Target: recombinase family protein from Vibrio parahaemolyticus, possibly a single domain of it: MEALLRFIQPGDHINVHSIDRLARNLKDLRMLIDEVTAKKCSIQFHKENLLFTSEKNTFQDLMLNMLGAVAEFERTIINERRLEGI
Starting binder, a nanobody (VHH) numbered sequentially along the chain: DVQLVESGGGLVNPGGSLRLSCAASGRSISNYMVGWFRQAPGKEREFVVAITSAGITFDAVSLEGRFTISRDNAKNTVYLQINSLRPEDTAVYYCASVLEERITNLNALSNWDYWGQGTLVTVSS

Folding the sequences together gives this model.
Amino acid sequence: MEALLRFIQPGDHINVHSIDRLARNLKDLRMLIDEVTAKKCSIQFHKENLLFTSEKNTFQDLMLNMLGAVAEFERTIINERRLEGI
Amino acid sequence: DVQLVESGGGLVNPGGSLRLSCAASGRSISNYMVGWFRQAPGKEREFVVAITSAGITFDAVSLEGRFTISRDNAKNTVYLQINSLRPEDTAVYYCASVLEERITNLNALSNWDYWGQGTLVTVSS
Repeated sequence: MEALLRFIQPGDHINVHSIDRLARNLKDLRMLIDEVTAKKCSIQFHKENLLFTSEKNTFQDLMLNMLGAVAEFERTIINERRLEGI
Repeated sequence: DVQLVESGGGLVNPGGSLRLSCAASGRSISNYMVGWFRQAPGKEREFVVAITSAGITFDAVSLEGRFTISRDNAKNTVYLQINSLRPEDTAVYYCASVLEERITNLNALSNWDYWGQGTLVTVSS
């Protein structure tokens, strides 16, 4: 996962078959997308038909915000289940 | 050592397509990063595309998705499909490889340990 961040350069386009090939949870996926676009790279998930670039657009911003919110919700549920198991 | 041999180059008309092959020998390339570079007359060798062992691919945004890399580990071979060929694509195309854990910059020629001899693609004008 973090290995590709080691060697991508500005202007590189990353092609992944599907999201599940690259990330196991939404927090890691969001962090990866943020790091890729911060390096002026783009990443495309072909199965989901999603493209994230360094250029601003409303759809990309919405998708990123939704990923962040779902990741936070997921963390909250995990913490509640841990408290129940004590 | 890894030995790479490119094939499939030739003369094509603008708008056409071509598939290049890179046959590896000496060692399995299943754990190698494999990439294609090209060198047009009077220009420096430049990065085109690369593929990881897991099938993640990289290309320059400026190539507009016209270049597709794939691998067939059973045949120890990597392919480059070039679509919508333009006269500007005329170049010698080189296959290159490096152990995936060793790469730090796809665009740096010195990062790539093994190189083929190249195959010439000419797009008529």
Every structure and every binding outcome described here is a computer prediction, not a laboratory measurement.

## Mutant 1: I56V/D59Y/E100A

The starting design is the first running best. Two changes fall in CDR2. Ile56 lightly grazes the target's Ile14, Asn15, Val16 and Leu22. Asp59 pairs backbone to backbone with the target's His13, rests against it, and hydrogen-bonds to Asn15. The third is in CDR3, where the backbone of Glu100 hydrogen-bonds to the target's Arg6.

It is binding to the target that is assessed for the I56V/D59Y/E100A variant; the variant is predicted to bind far less strongly than the running best, which stays in place. The model no longer places the binder reliably, so none of these contacts can be counted on. Two negative charges disappear at once, which may matter, but the trio can't be separated.

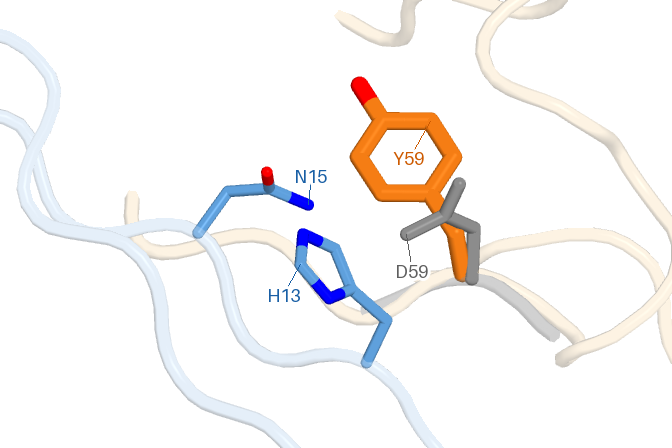
Close-up of D59Y laid onto the earlier design's pose, with the old side chain in gray, the new one in orange and the target's His13 and Asn15 in blue. These views use one predicted model apiece and draw its polar contacts as dashes; the description keeps to bonds found in a majority of the models.

## Mutant 2: N105H

Asn105 sits in CDR3, against the target's Gln9. This change swaps a small polar amide for a larger, still polar, aromatic ring.

The predicted effect of N105H on binding, judged against the running best, is a reduction, so Asn105 stays. No dependable placement emerges for His105. Since both residues are polar, the extra bulk of the ring is a plausible culprit.

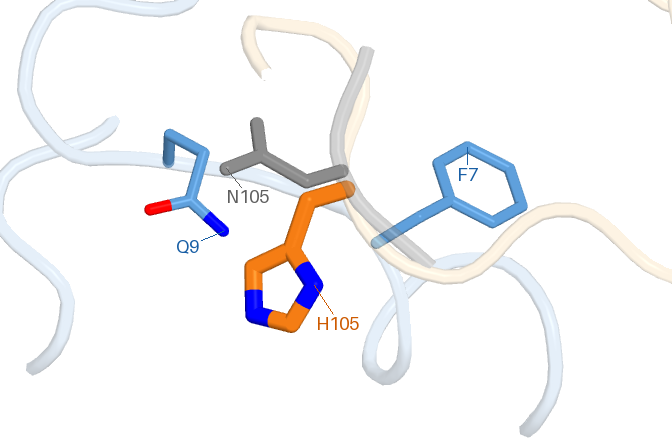
Close-up of N105H, with the target's Phe7 and Gln9 drawn.

## Mutant 3: E100S

Here Glu100 changes alone. Its backbone holds the hydrogen bond to the target's Arg6, a bond that any residue's backbone might in principle make.

Following E100S, this binder is predicted to bind the target more weakly, and the running best is unchanged. The modelled pose becomes unreliable, and the Arg6 bond can't be confirmed. Serine carries no charge, so the likely loss is a negative charge in the neighborhood of a positive arginine.

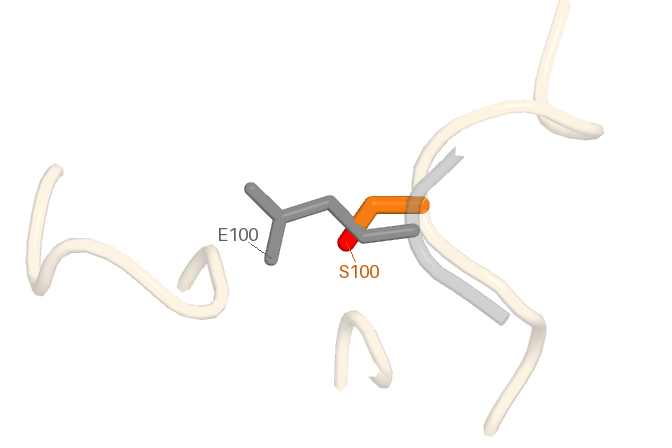
Close-up of E100S, with no target residue close enough to be drawn.

## Mutant 4: I56L/F58L/L106V

All three changes exchange one greasy side chain for another. In CDR2, Ile56 grazes the target's Ile14, Asn15, Val16 and Leu22, while Phe58 nestles among Leu4, Phe7, Ile8 and Ile14. In CDR3, Leu106 lies against Phe7.

The model suggests that I56L/F58L/L106V leaves affinity for the target lower than before; the running best stands. The binder's placement is again uncertain. One reading is that leucine, lacking an aromatic ring, fills the space of Phe58 poorly, but the other two changes could contribute.

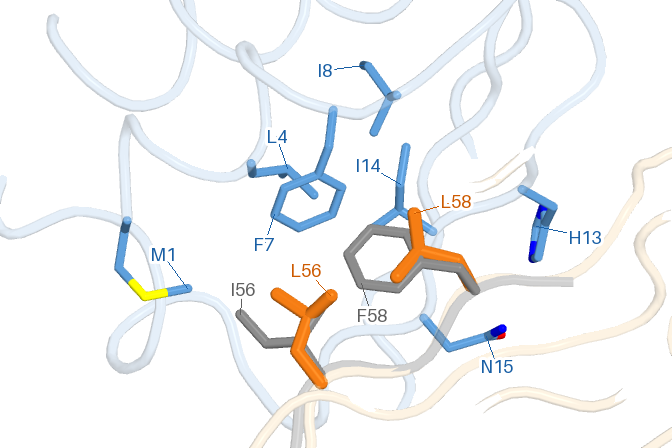
Close-up of F58L and I56L, with the target's Met1, Leu4, Phe7, Ile8, His13, Ile14 and Asn15 drawn.

## Mutant 5: T104P

Thr104, in CDR3, makes only glancing contact with the target's Arg6, Phe7 and Gln9. Proline is nonpolar and stiffens the backbone.

Quick pass on T104P: the change seems to hurt binding badly, by prediction, and Thr104 is kept. The model can't settle on a pose for the mutant. A rigid proline probably disturbs the loop that also carries Ile103, Asn105 and Leu106, so a residue with few contacts of its own can still matter.

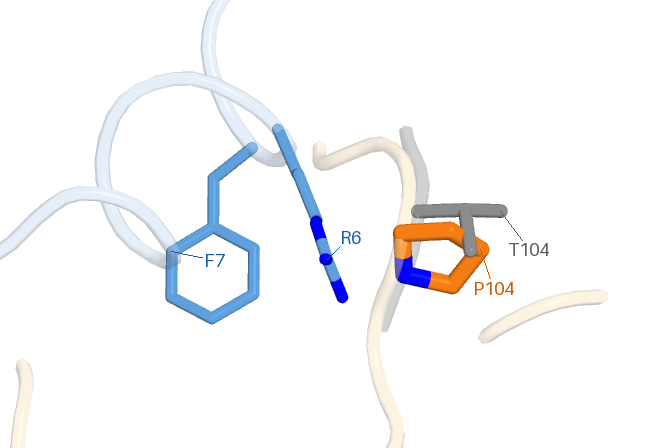
Close-up of T104P, with the target's Arg6 and Phe7 drawn.

## Mutant 6: T57S/I103L/N107E

Thr57, in CDR2, pairs backbone to backbone with the target's Asn15 and makes a further hydrogen bond to it. In CDR3, Ile103 has a backbone hydrogen bond to Arg6 and rests on Phe7, and Asn107 just reaches Gln9 and Asp12.

So here's the deal with the T57S/I103L/N107E variant: it is predicted to bind the target better, and all three changes carry forward. Ser57 and Leu103 keep the old contacts. Glu107 now lies against Gln9, though its negative charge is near that of Asp12, an apparent drawback. Leu106 gains a backbone-to-backbone hydrogen bond with Phe7. That extra bond may help, but no single change can claim the gain.

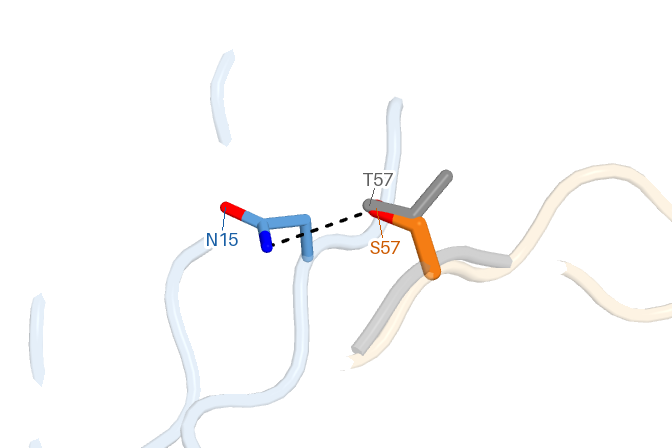
Close-up of T57S, with the target's Asn15 drawn.

## Mutant 7: R102Q

Arg102 is in CDR3 but has no lasting contact with the target. The change removes a positive charge and keeps a polar side chain.

It is binding to the target that is assessed for the R102Q variant; the variant is predicted to bind more strongly than the running best, and Gln102 is carried forward. Gln102 doesn't touch the target either, so the contacts leave this gain unexplained.

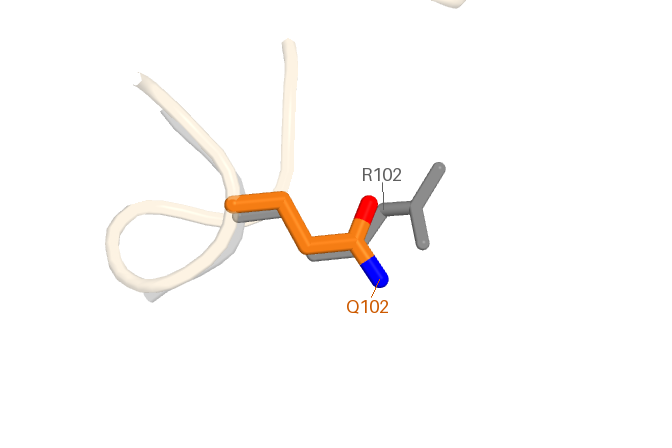
Close-up of R102Q, with no target residue close enough to be drawn.

## Mutant 8: N111D

Asn111 lies late in CDR3, away from the target. Aspartate is nearly the same size but adds a negative charge.

The predicted effect of N111D on binding, judged against the running best, is neutral, and the change is not carried forward. Asp111 makes no steady contact with the target, which fits a charge placed where the target hardly senses it.

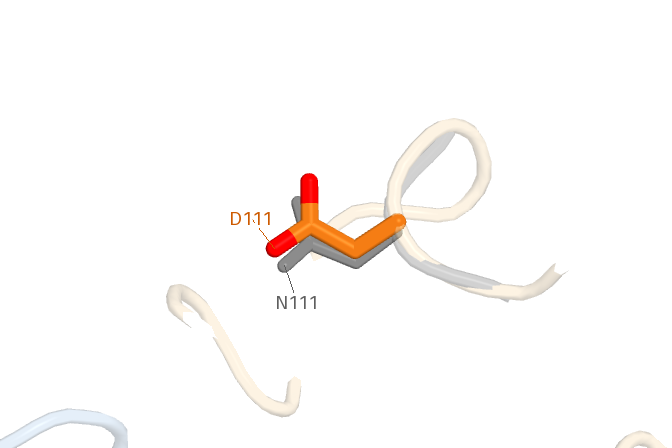
Close-up of N111D, with no target residue close enough to be drawn.

## Mutant 9: F58W/D59E/E100I

Phe58 fills the greasy patch formed by the target's Leu4, Phe7, Ile8 and Ile14. Next to it, Asp59 pairs with His13 and hydrogen-bonds to Asn15. Glu100 bonds to Arg6 through its backbone. The changes enlarge the first, lengthen the second and make the third greasy.

Following F58W/D59E/E100I, this binder is predicted to bind the target far more weakly, and the running best stays. No trustworthy pose remains. Both CDR2 replacements are larger than the originals, so crowding is possible, but losing the charge at 100 may count as well.

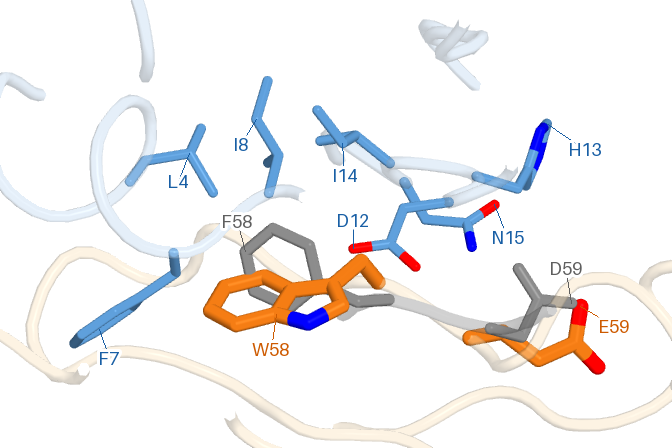
Close-up of F58W and D59E, with the target's Leu4, Phe7, Ile8, Asp12, His13, Ile14 and Asn15 drawn.

## Mutant 10: T52N

Thr52, in CDR2, only skims the target's Phe7. Asparagine is also polar, with an amide in place of the hydroxyl.

The model suggests that T52N leaves affinity for the target higher than before, and Asn52 is carried forward. Asn52 itself has no steady contact with the target; instead, Glu100 now rests against Phe7. The benefit is therefore indirect at best, and the contacts don't show how it arises.

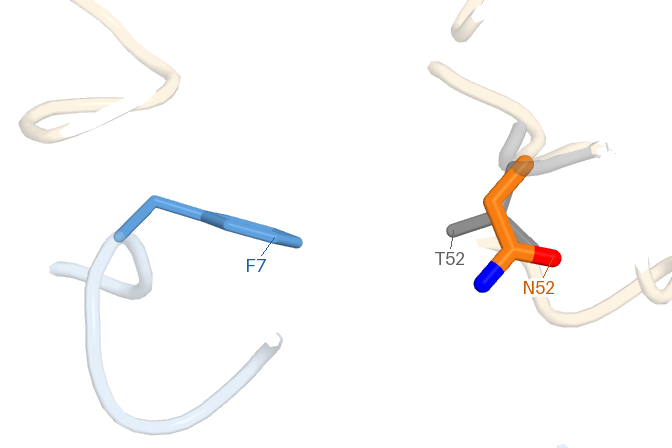
Close-up of T52N, with the target's Phe7 drawn.

## Mutant 11: F58Y

Phe58 is tested alone, still set among Leu4, Phe7, Ile8 and Ile14 of the target. Tyrosine keeps the aromatic ring and adds one hydroxyl.

Quick pass on F58Y: the change seems to hurt binding a great deal, by prediction, and Phe58 stays. Tyr58 still lies against Phe7, Ile8 and Ile14, and its side chain gains a hydrogen bond to the backbone of Leu4. That bond evidently doesn't compensate; a polar hydroxyl probably sits badly in such greasy surroundings.

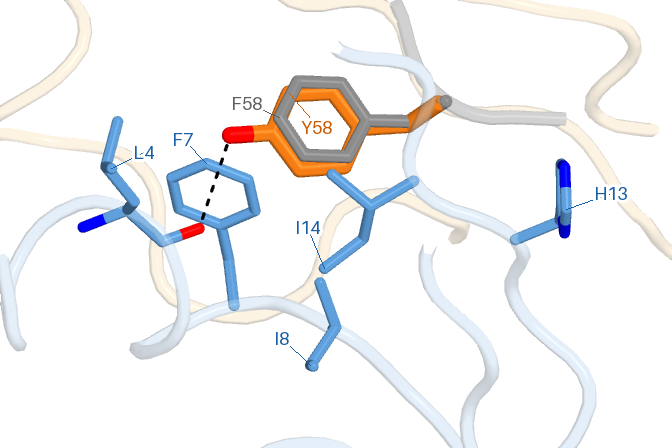
Close-up of F58Y, with the target's Leu4, Phe7, Ile8, His13 and Ile14 drawn.

## Mutant 12: L99R

Leu99 opens the stretch of CDR3 examined here and has no steady contact with the target. The change replaces a greasy side chain with a long, positively charged one.

So here's the deal with the L99R variant: it is predicted to bind the target about the same, and Leu99 is retained. Arg99 finds no steady contact either, consistent with a side chain that stays clear of the interface.

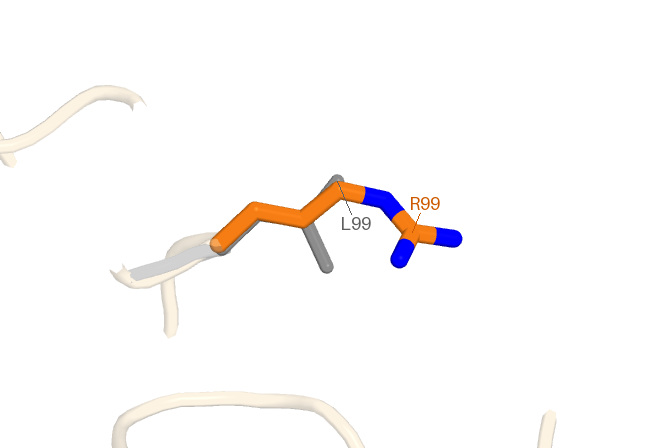
Close-up of L99R, with no target residue close enough to be drawn.

## Mutant 13: N111D

This change returns, now on a running best that includes Asn52. Asn111 still doesn't touch the target.

It is binding to the target that is assessed for the N111D variant; the variant is predicted to bind about as strongly as the running best, which keeps Asn111. Asp111 remains out of contact, so the added charge again appears to go unnoticed.

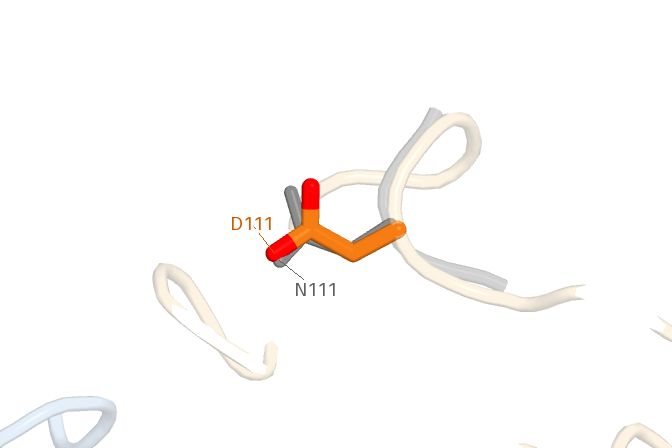
Close-up of N111D, with no target residue close enough to be drawn.

## Mutant 14: S57I

Ser57 pairs backbone to backbone with the target's Asn15 and adds another hydrogen bond to it. Isoleucine is bulkier and has no hydroxyl.

The predicted effect of S57I on binding, judged against the running best, is about neutral, and Ser57 stays. Ile57 keeps the backbone pairing, makes a further backbone hydrogen bond to Asn15, and rests against it. The backbone probably does most of the work here, which leaves the side chain some freedom.

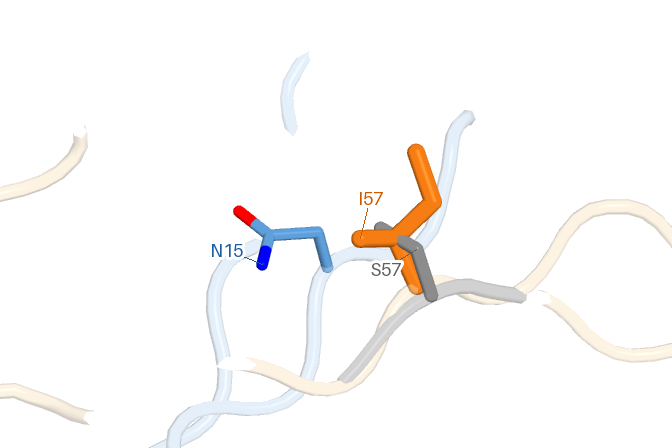
Close-up of S57I, with the target's Asn15 drawn.

## Mutant 15: M33R/F58S/L106A

Met33, in CDR1, lies on the target's Phe7. Leu106 does too, and also pairs with it through the backbone. Phe58 covers Leu4, Phe7, Ile8 and Ile14. The changes bring in a charge, a small polar group and a small methyl.

Following M33R/F58S/L106A, this binder is predicted to bind the target far more weakly, and the running best holds. The pose is no longer dependable. Much of the greasy cover over Phe7 is stripped away together, a likely cause, though the shares can't be divided.

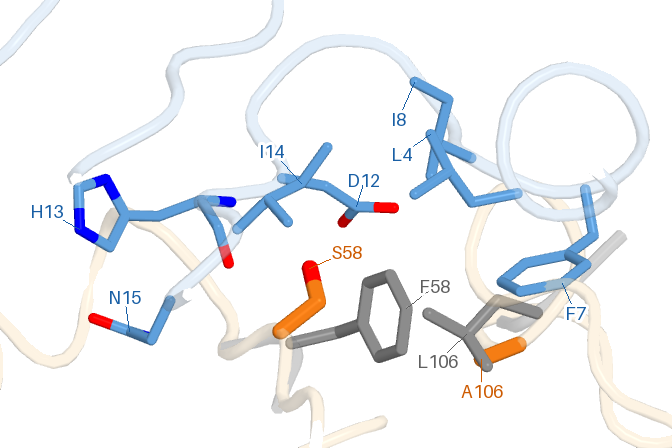
Close-up of F58S and L106A laid onto the earlier design's pose, with the target's Leu4, Phe7, Ile8, Asp12, His13, Ile14 and Asn15 drawn.

## Mutant 16: D59Y

This change from the first mutant is now made alone. Asp59 pairs with the target's His13, rests against it, and hydrogen-bonds to Asn15.

The model suggests that D59Y leaves affinity for the target far lower than before, so Asp59 stays. Tyr59 has no reliable placement. A large, uncharged ring seems a poor stand-in for a compact, negative side chain.

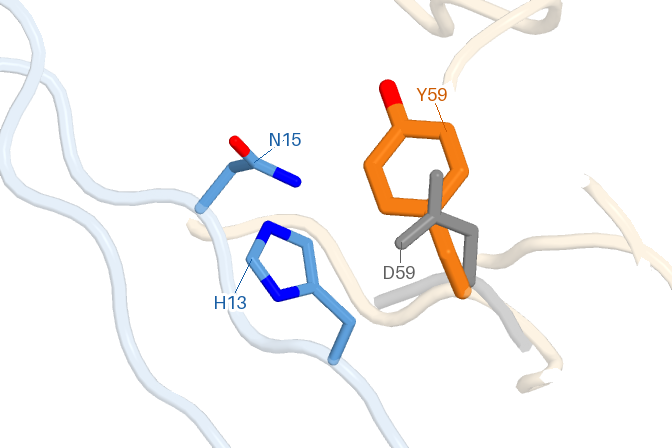
Close-up of D59Y, with the target's His13 and Asn15 drawn.

## Mutant 17: E100M

In the running best, Glu100 rests against the target's Ala3 and Phe7 as well as bonding to Arg6 through its backbone. Methionine is similar in length but uncharged and greasy.

Quick pass on E100M: the change seems to hurt binding severely, by prediction, and Glu100 remains. The mutant's pose can't be trusted. Similar length doesn't rescue it, which again points to the negative charge.

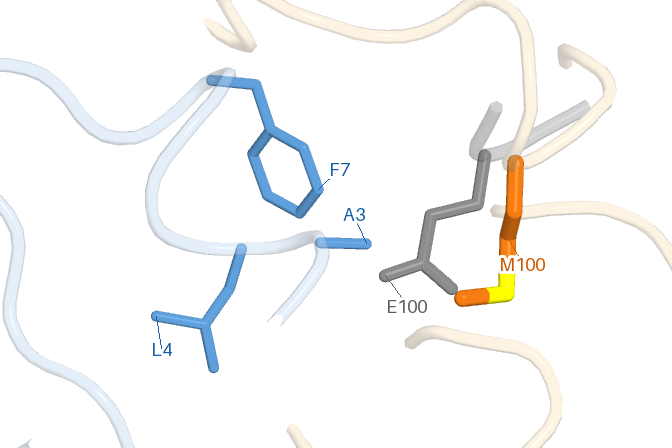
Close-up of E100M laid onto the earlier design's pose, with the target's Ala3, Leu4 and Phe7 drawn.

## Mutant 18: T104L

Thr104 still only skims Arg6, Phe7 and Gln9 of the target. Leucine is larger and greasy, but without proline's stiffness.

So here's the deal with the T104L variant: it is predicted to bind the target much worse, and Thr104 is kept. The model finds no dependable pose. Leucine and proline both lack threonine's hydroxyl, so a polar side chain may be what this spot needs.

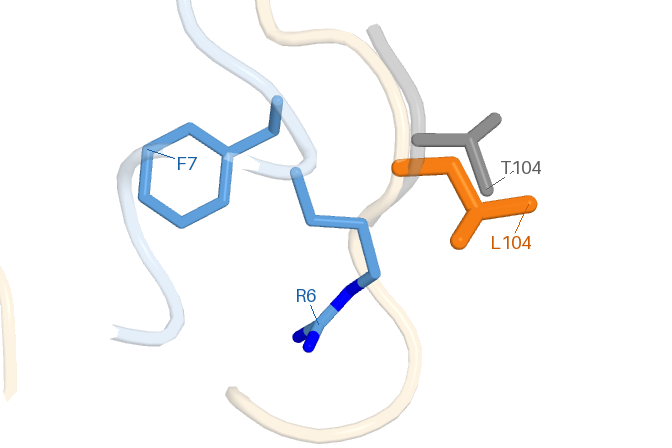
Close-up of T104L laid onto the earlier design's pose, with the target's Arg6 and Phe7 drawn.

## Mutant 19: S57T

This change restores the original threonine at a position where serine pairs with the target's Asn15 and makes a second hydrogen bond to it.

It is binding to the target that is assessed for the S57T variant; the variant is predicted to bind about as strongly as the running best, which keeps Ser57. Thr57 makes the same contacts. The serine therefore probably added little to the gain of T57S/I103L/N107E.

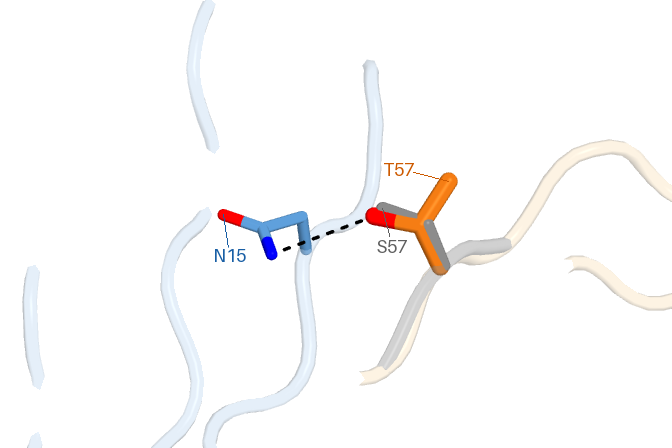
Close-up of S57T, with the target's Asn15 drawn.

## What this target wants from a binder

The overall best is the running best after T52N. It carries T52N/T57S/R102Q/I103L/N107E and is predicted to bind far better than the start, with moderate confidence in its interface.

Final design: DVQLVESGGGLVNPGGSLRLSCAASGRSISNYMVGWFRQAPGKEREFVVAINSAGISFDAVSLEGRFTISRDNAKNTVYLQINSLRPEDTAVYYCASVLEEQLTNLEALSNWDYWGQGTLVTVSS

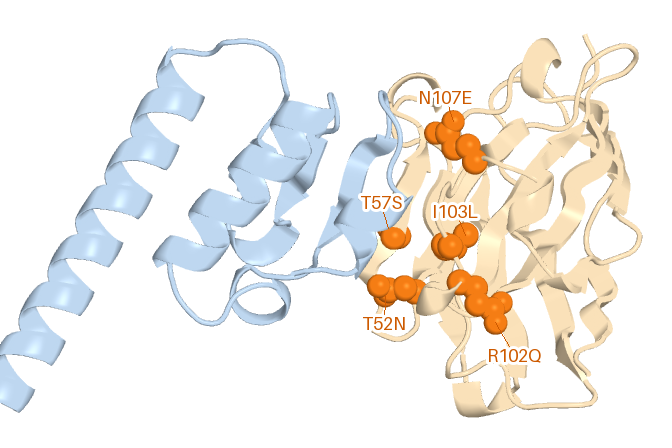
The whole final complex, with the target in pale blue, the binder in pale orange, and the side chains that differ from the start as orange spheres.

The predictions favor a greasy core around the target's Phe7. Phe58 is its clearest anchor: even tyrosine alone costs a lot, so keep a plain aromatic ring there and avoid a hydroxyl. Met33, Leu103 and Leu106 also rest on Phe7. Greasy side chains look sensible there, though these positions changed only in company.

Around that core, the predictions favor specific polar groups. Position 59 wants a compact, negative aspartate beside His13 and Asn15, not a bulky tyrosine; glutamate is untested on its own. Position 100 wants glutamate near Arg6, since both serine and methionine alone weaken predicted binding. Position 104 wants threonine, not proline or leucine, and position 105 favors asparagine over histidine beside Gln9.

Position 57 is more tolerant: serine, threonine and isoleucine all keep the backbone pairing with Asn15. Positions 99 and 111 barely respond to the changes tried. Gln102 and Asn52 are predicted to help without steady contacts of their own, a reminder that a list of contacts doesn't explain everything.